Biochemist: An arginine sits in a loop of our target, a nuclear transport factor 2 family protein from Bacillaceae, and an antibody Fv is modelled against it.

The target sequence is MSNLRVEHAKSWFHDVFGSGDLDRLDEIAIAEVKIETAGRHLVGKQEFIGFLEWYRSTFTDSQWELHDIITGDGKVVIRYTGTSIYAGGWLDLPAREEPVKETGVLIFAYNRDLISKVWCELSDLEVYSDLGGLAHMKNAES

The starting Fv is VH: QVQLQQSGADLVRPGASVKLSCTASGFKITDDLIHWVKQRPEQGLEWIGRIDPEAGNIKYAPKFQDKATLTADTSSNTAYLQLSSLTSEDTAVYYCGRDFDLDSWGQGTTLTVSS VL: DIVMTQSQKLMSTSVGDRVSITCKASQIIYRGVAWYQQKPGQSPKPLIYLASNRFTGVPDRFTGSGSGTDFTLTINNVQSDDLADYFCLQARTELRTFGAGTKLELK

Computed backbone of the complex, before any changes:
Amino acid sequence: MSNLRVEHAKSWFHDVFGSGDLDRLDEIAIAEVKIETAGRHLVGKQEFIGFLEWYRSTFTDSQWELHDIITGDGKVVIRYTGTSIYAGGWLDLPAREEPVKETGVLIFAYNRDLISKVWCELSDLEVYSDLGGLAHMKNAES
Amino acid sequence: QVQLQQSGADLVRPGASVKLSCTASGFKITDDLIHWVKQRPEQGLEWIGRIDPEAGNIKYAPKFQDKATLTADTSSNTAYLQLSSLTSEDTAVYYCGRDFDLDSWGQGTTLTVSS
Amino acid sequence: DIVMTQSQKLMSTSVGDRVSITCKASQIIYRGVAWYQQKPGQSPKPLIYLASNRFTGVPDRFTGSGSGTDFTLTINNVQSDDLADYFCLQARTELRTFGAGTKLELK
């Protein structure tokens, strides 16, 4: 497995999500990259950039800790923890001052060392609950 | 071995439509992008567009949006380029290519549009 | 649209020379350039991807360089078999664009 593939996967977290570095995105992924996240199918860089801009405006000051990095069958798998400040705007949940924590696993597939597909399995329900989402839903039902 | 086999030369009249084919062997077209490229002797290579057969997603160069239609038939592992309202400007060799950086090319199909 | 400019349409050379063919992008494309060789009556043959990586089977006398907007295909020790048209391609974005080509011929 190429060290370049692992380097690109790390850049996805640190440079693309962490810094919003769209030039680095262009260096590490094909134009037709596909992302499977939260029941969504993002096809191509333009759809992903729209999601990325939403994500970074909603979850500010993101920091990423990469734990397990597993390689095999042409893929890289990264288990991670992310922390950020929730600025509001997701599912009508109000902003808050305390950091929010996300955990997950990303699976990266490649075409000649460029990221071609990403599968995202992350702790959306735990984040929603931590932000008071269950209580918010309860109030909306009344 | 990866190969792209294109349909044979065609002679058509102005105003007609034509459908050119590109059949893949050695890979499934659902695993890759399929591109189409036009070449007139004095104009060089012109990118027409590409299809992602897995997603059904298509991108055309602006010049070809009203001229070309890309389709794919995954059961026959074949991509198609349809050209409409043919004029003498459409006389060219047409190539198909594989993957984001066209790492394999078909042999080309010569299209002649003549009255 | 990203325009790829090959400013030299025709270059004359001799066997054994070193030749550099240039391609300039109208905006930053980092390493998103491929190079192709085409001989009369043949399909284009892939040479270089991602600015500097040779495709399998391409002789090491072909080298690609550059990043950002300025890209170069260098042919060291030109052989008679290298006399062809050379095209660059921008593949950073979904809308691909070719340079107009550079013809390499004998003096």

What meets that arginine?

Structural biologist: Every structure and outcome here is a computed prediction, with no assay behind it. Numbering runs sequentially along each chain; binder residues carry VH or VL, and the rest are the target's. The arginine, R112, forms salt bridges with VH D99, D101 and D103 in CDR-H3. Elsewhere, E32 pairs with VH R50 and VL R96, and K34 with VH D52 and E54.

Biochemist: The first mutant combines VH T30I, at a position with no steady contact, and VL Y30K, where the tyrosine lies against the target's D23 and E27. What happens?

Structural biologist: Predicted affinity increases, and this becomes the reference on which we build. The lysine forms a salt bridge with D23. A positive charge plausibly suits that acidic helix, though neither substitution is tested alone.

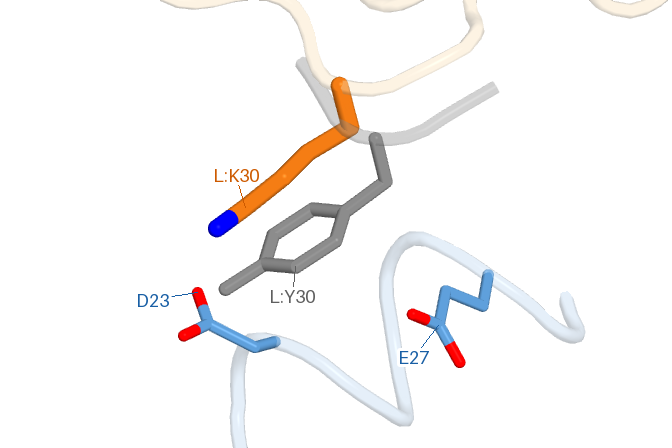
VL Y30K beside target D23 and E27, with the old side chain gray, the new one orange and target residues blue. The close-ups each come from a single predicted structure, whose polar contacts are dashed; the text counts only contacts that most of the models share.

Biochemist: What about VH L33W and F100Y with VL L50Y and E94M?

Structural biologist: VH L33 touches E32, while VH F100 nestles among I30, N111, R112 and L114. VL L50 meets L114, and VL E94 meets A31 and E32. The calculation strongly disfavors this mutant. It yields no reliable placement, so crowding by the larger aromatics is only a guess.

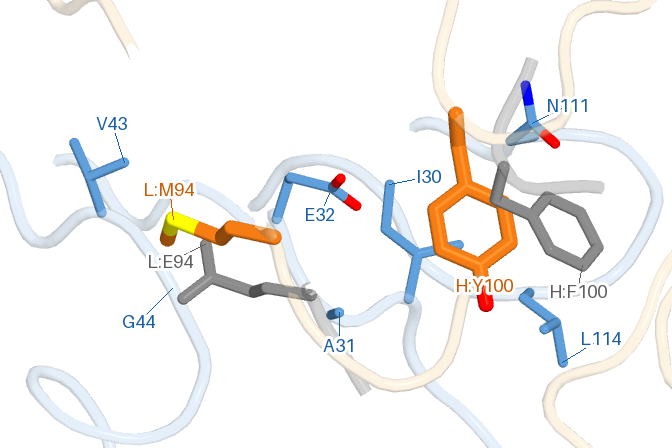
VH F100Y and VL E94M with target I30, A31, E32, N111 and L114.

Biochemist: VH A55, in CDR-H2, rests on the target's V43. How does VH A55L fare?

Structural biologist: Predicted affinity is essentially unchanged, so the alanine stays. Leucine reaches K34 as well as V43, but the extra contact brings no evident gain.

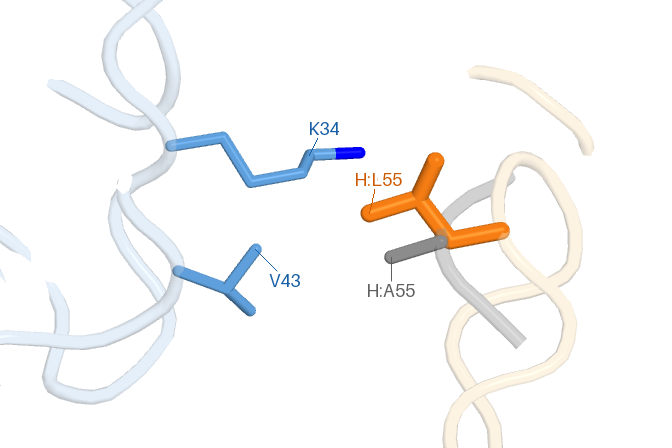
VH A55L near target K34 and V43.

Biochemist: And VH D31E with D103W? The first aspartate grazes the target's N111, and the second pairs with R112.

Structural biologist: The mutant performs much like the reference in silico and isn't kept. VH E31 still grazes N111. The tryptophan lies against R112 without a salt bridge, and VH D99 loses its hydrogen bond to N111. An aromatic face against arginine may offset those losses.

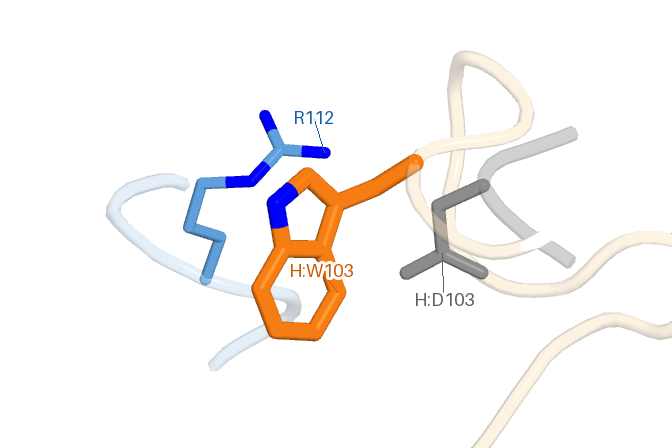
VH D103W beside target R112.

Biochemist: VL F55, in CDR-L2, also leans on R112. What does VL F55M do?

Structural biologist: The calculation has no real preference, and the reference stands. Methionine only brushes R112, suggesting that the ring's contact contributes little.

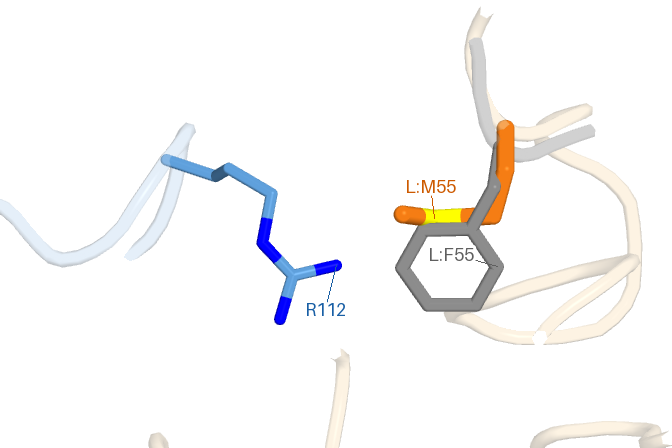
VL F55M next to target R112.

Biochemist: Take VH R50G and D101Y with VL K30Q and R96K. Both arginines pair with the target's E32, the aspartate with R112, and the lysine with D23.

Structural biologist: The modelled interface deteriorates sharply. VL K96 keeps the bridge to E32, but VH G50 and Y101 make no lasting contact, and VL Q30 hardly reaches D23. Lost charge pairs are the likely cause, although this mutant can't apportion the blame.

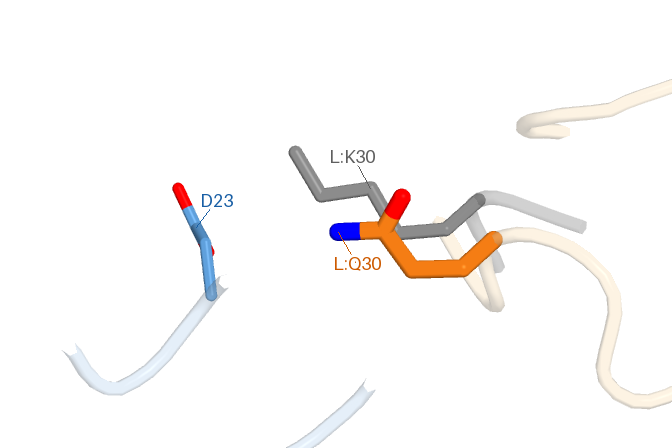
VL K30Q beside target D23.

Biochemist: How about L33H, A55R, N57M and F100D, all in VH?

Structural biologist: VH L33 contacts E32, VH A55 and N57 contact V43, and VH F100 covers the patch around I30 and L114. Predicted affinity decreases greatly. No trustworthy complex emerges; putting a charge against that largely nonpolar patch is one possible reason.

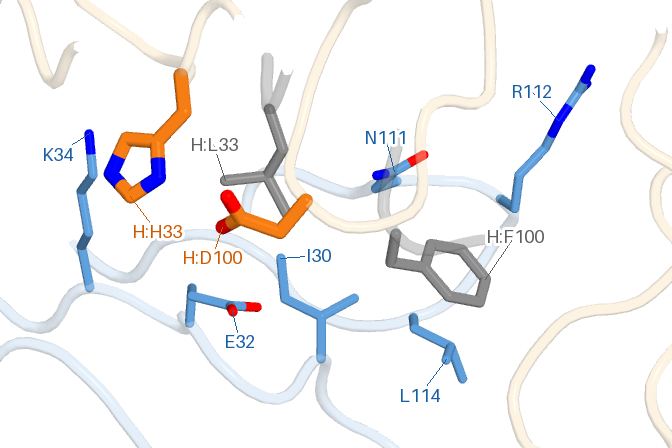
VH F100D and L33H with target I30, E32, K34, N111, R112 and L114.

Biochemist: What if VH D101Y comes alone, replacing that salt-bridge partner of R112?

Structural biologist: It underperforms in silico by a wide margin. The tyrosine finds no steady contact, VH F100 comes away from N111 and R112, and VH D99 no longer rests against N111. The aspartate probably both pairs with the arginine and helps seat CDR-H3.

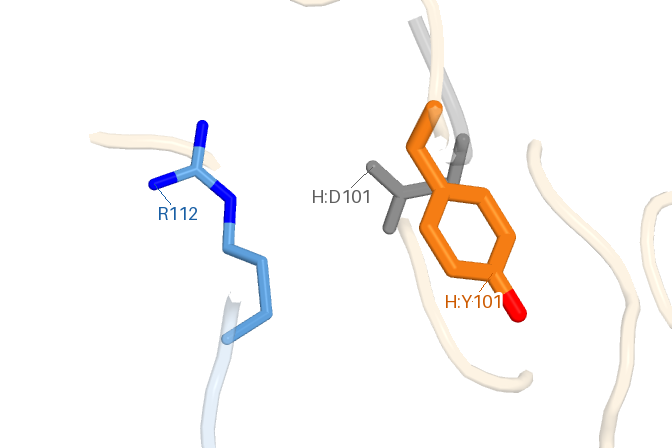
VH D101Y near target R112.

Biochemist: Now VH R50K and E54P with VL K30R and R96L. What do the original residues do?

Structural biologist: All form salt bridges: the arginines with E32, VH E54 with K34 and K117, and VL K30 with D23. The mutant is heavily disfavored by the calculation. Its position is too uncertain to read contacts from, but removing charges or constraining CDR-H2 with proline could contribute.

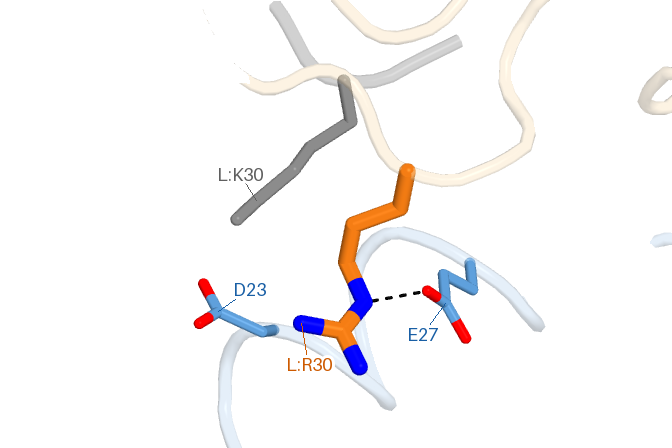
VL K30R with target D23 and E27.

Biochemist: Consider VH A55L with VL G32L, A91I and R92L. VH A55 touches V43, VL G32 and A91 have no stable contact, and VL R92 bridges to D26.

Structural biologist: The modelled interface improves, and all four substitutions enter the reference. VH L55 now rests on H41 and VL L92 on D26. VL L32 brushes D26 and L114, and VL I91 brushes A31. Added nonpolar surface may outweigh the lost salt bridge. VH A55L is neutral alone, so the gain probably needs something from the VL changes.

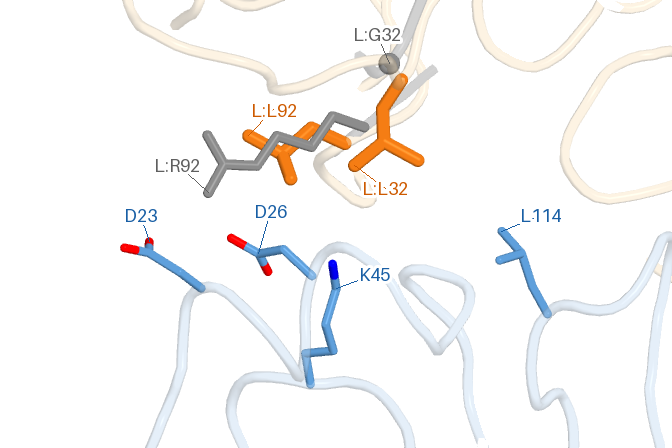
VL R92L and G32L among target D23, D26, K45 and L114.

Biochemist: What comes of VH E54I and D99V with VL L32I and T93S?

Structural biologist: VH E54 pairs with K34 and K117, while VH D99 hydrogen-bonds to N111 and pairs with R112. VL L32 skims D26 and L114, and VL T93 skims A31. Predicted affinity decreases. The new side chains make only glancing contacts, and exchanging the acids for nonpolar groups is the likeliest cost.

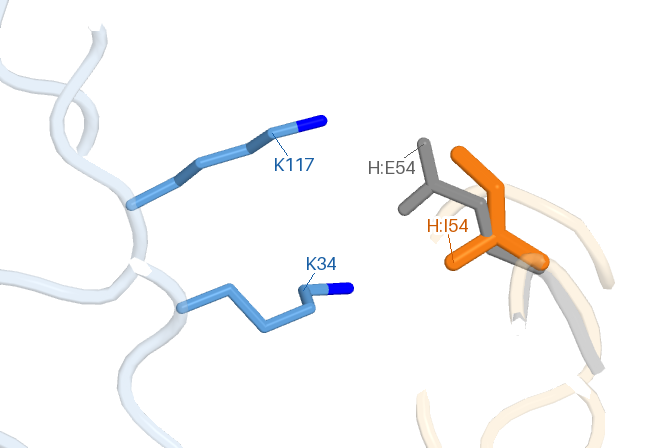
VH E54I beside target K34 and K117.

Biochemist: In this reference VL F55 only grazes R112. What about VL F55L?

Structural biologist: It comes out about level in silico, so phenylalanine remains. Leucine also grazes R112. VH D99 loses its salt bridge to that arginine, which suggests this particular pairing is dispensable.

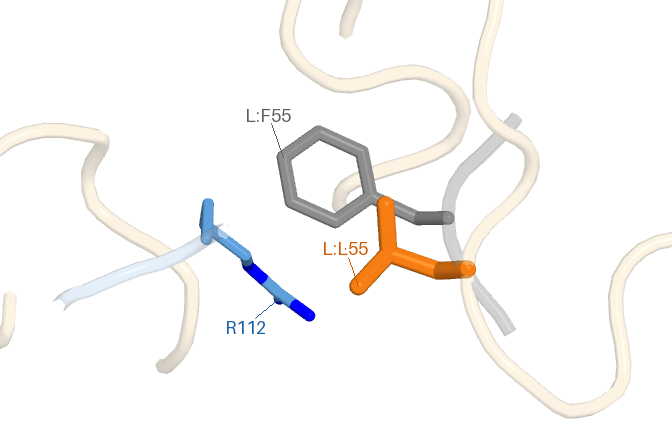
VL F55L near target R112.

Biochemist: And VH D32Y and D99E with VL L32N and L92D?

Structural biologist: VH D32 lightly touches N111, and VH D99 engages N111 and R112. VL L32 skims D26 and L114, while VL L92 lies against D26. Predicted affinity decreases steeply. VH E99 preserves the polar contacts and VH Y32 still grazes N111, but VL N32 loses contact and VL D92 sits near D26. VH E54 also ends up near the target's E36, so repulsion between acids is a reasonable suspect.

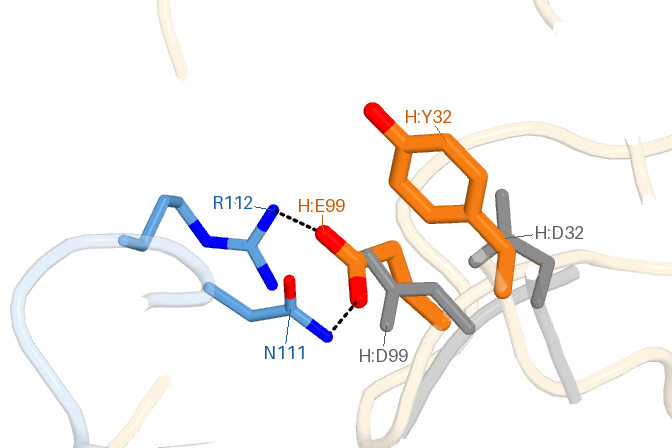
VH D99E and D32Y with target N111 and R112.

Biochemist: Suppose VH takes R50W, D52E, L55G and D101E. The old residues meet the target's E32, K34, H41 and R112, respectively.

Structural biologist: The modelled interface deteriorates severely. Both glutamates keep their salt bridges and the tryptophan hydrogen-bonds to E32, but glycine scarcely touches H41. R112 loses its bridge to VH D99 and its packing with VH F100 and D103. The longer acid at VH 101 might unsettle the loop, though the other substitutions could equally be responsible.

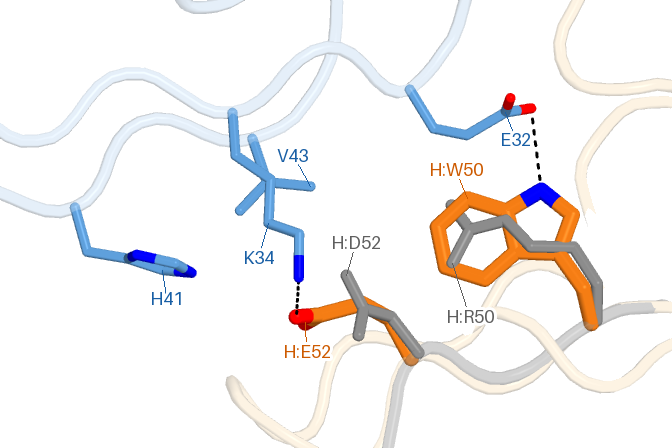
VH D52E and R50W with target E32, K34, H41 and V43.

Biochemist: What does VH D32H do, given that this CDR-H1 aspartate only brushes N111?

Structural biologist: It outperforms the reference in silico and replaces it. The contacts don't explain why: histidine has no steady target partner, and the salt bridges from VH R50 to E32 and VH D99 to R112 disappear.

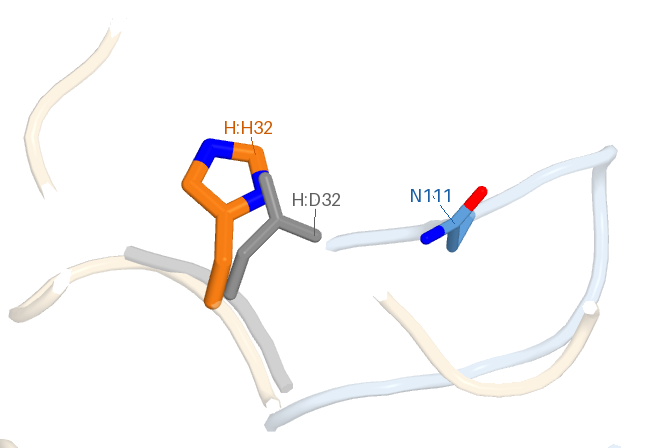
VH D32H near target N111.

Biochemist: Which design is best overall?

Structural biologist: That one, which the calculation strongly favors over the start and models with confidence. It carries VH T30I, D32H and A55L with VL Y30K, G32L, A91I and R92L.

Its sequence is VH: QVQLQQSGADLVRPGASVKLSCTASGFKIIDHLIHWVKQRPEQGLEWIGRIDPELGNIKYAPKFQDKATLTADTSSNTAYLQLSSLTSEDTAVYYCGRDFDLDSWGQGTTLTVSS VL: DIVMTQSQKLMSTSVGDRVSITCKASQIIKRLVAWYQQKPGQSPKPLIYLASNRFTGVPDRFTGSGSGTDFTLTINNVQSDDLADYFCLQILTELRTFGAGTKLELK

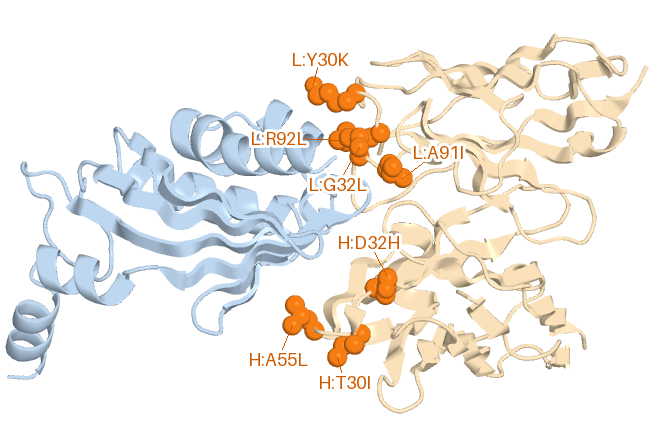
The whole final complex, with the target pale blue, the binder pale orange and side chains that differ from the start as orange spheres.

Biochemist: So what does this target want from a binder?

Structural biologist: The predictions favor an aspartate at VH 101 facing R112, the contact best supported by a single substitution. Around it, they favor VH F100 on the I30 and L114 patch, a hydrogen-bond partner for N111 at VH 99, and acids at VH 52 and 54 toward the target's lysines. VH R50 and VL R96 meet E32, and lysine at VL 30 complements D23. Nonpolar side chains at VH 55 and VL 32, 91 and 92 are favored as a group. These preferences come from combined substitutions, so each is less certain. Histidine at VH 32 helps without a clear contact, while VH 103 and VL 55 tolerate the replacements tried.

The predictions argue against tyrosine at VH 101 and, more tentatively, against an acid beside D26, a charge in place of VH F100, or stripping several charge pairs at once.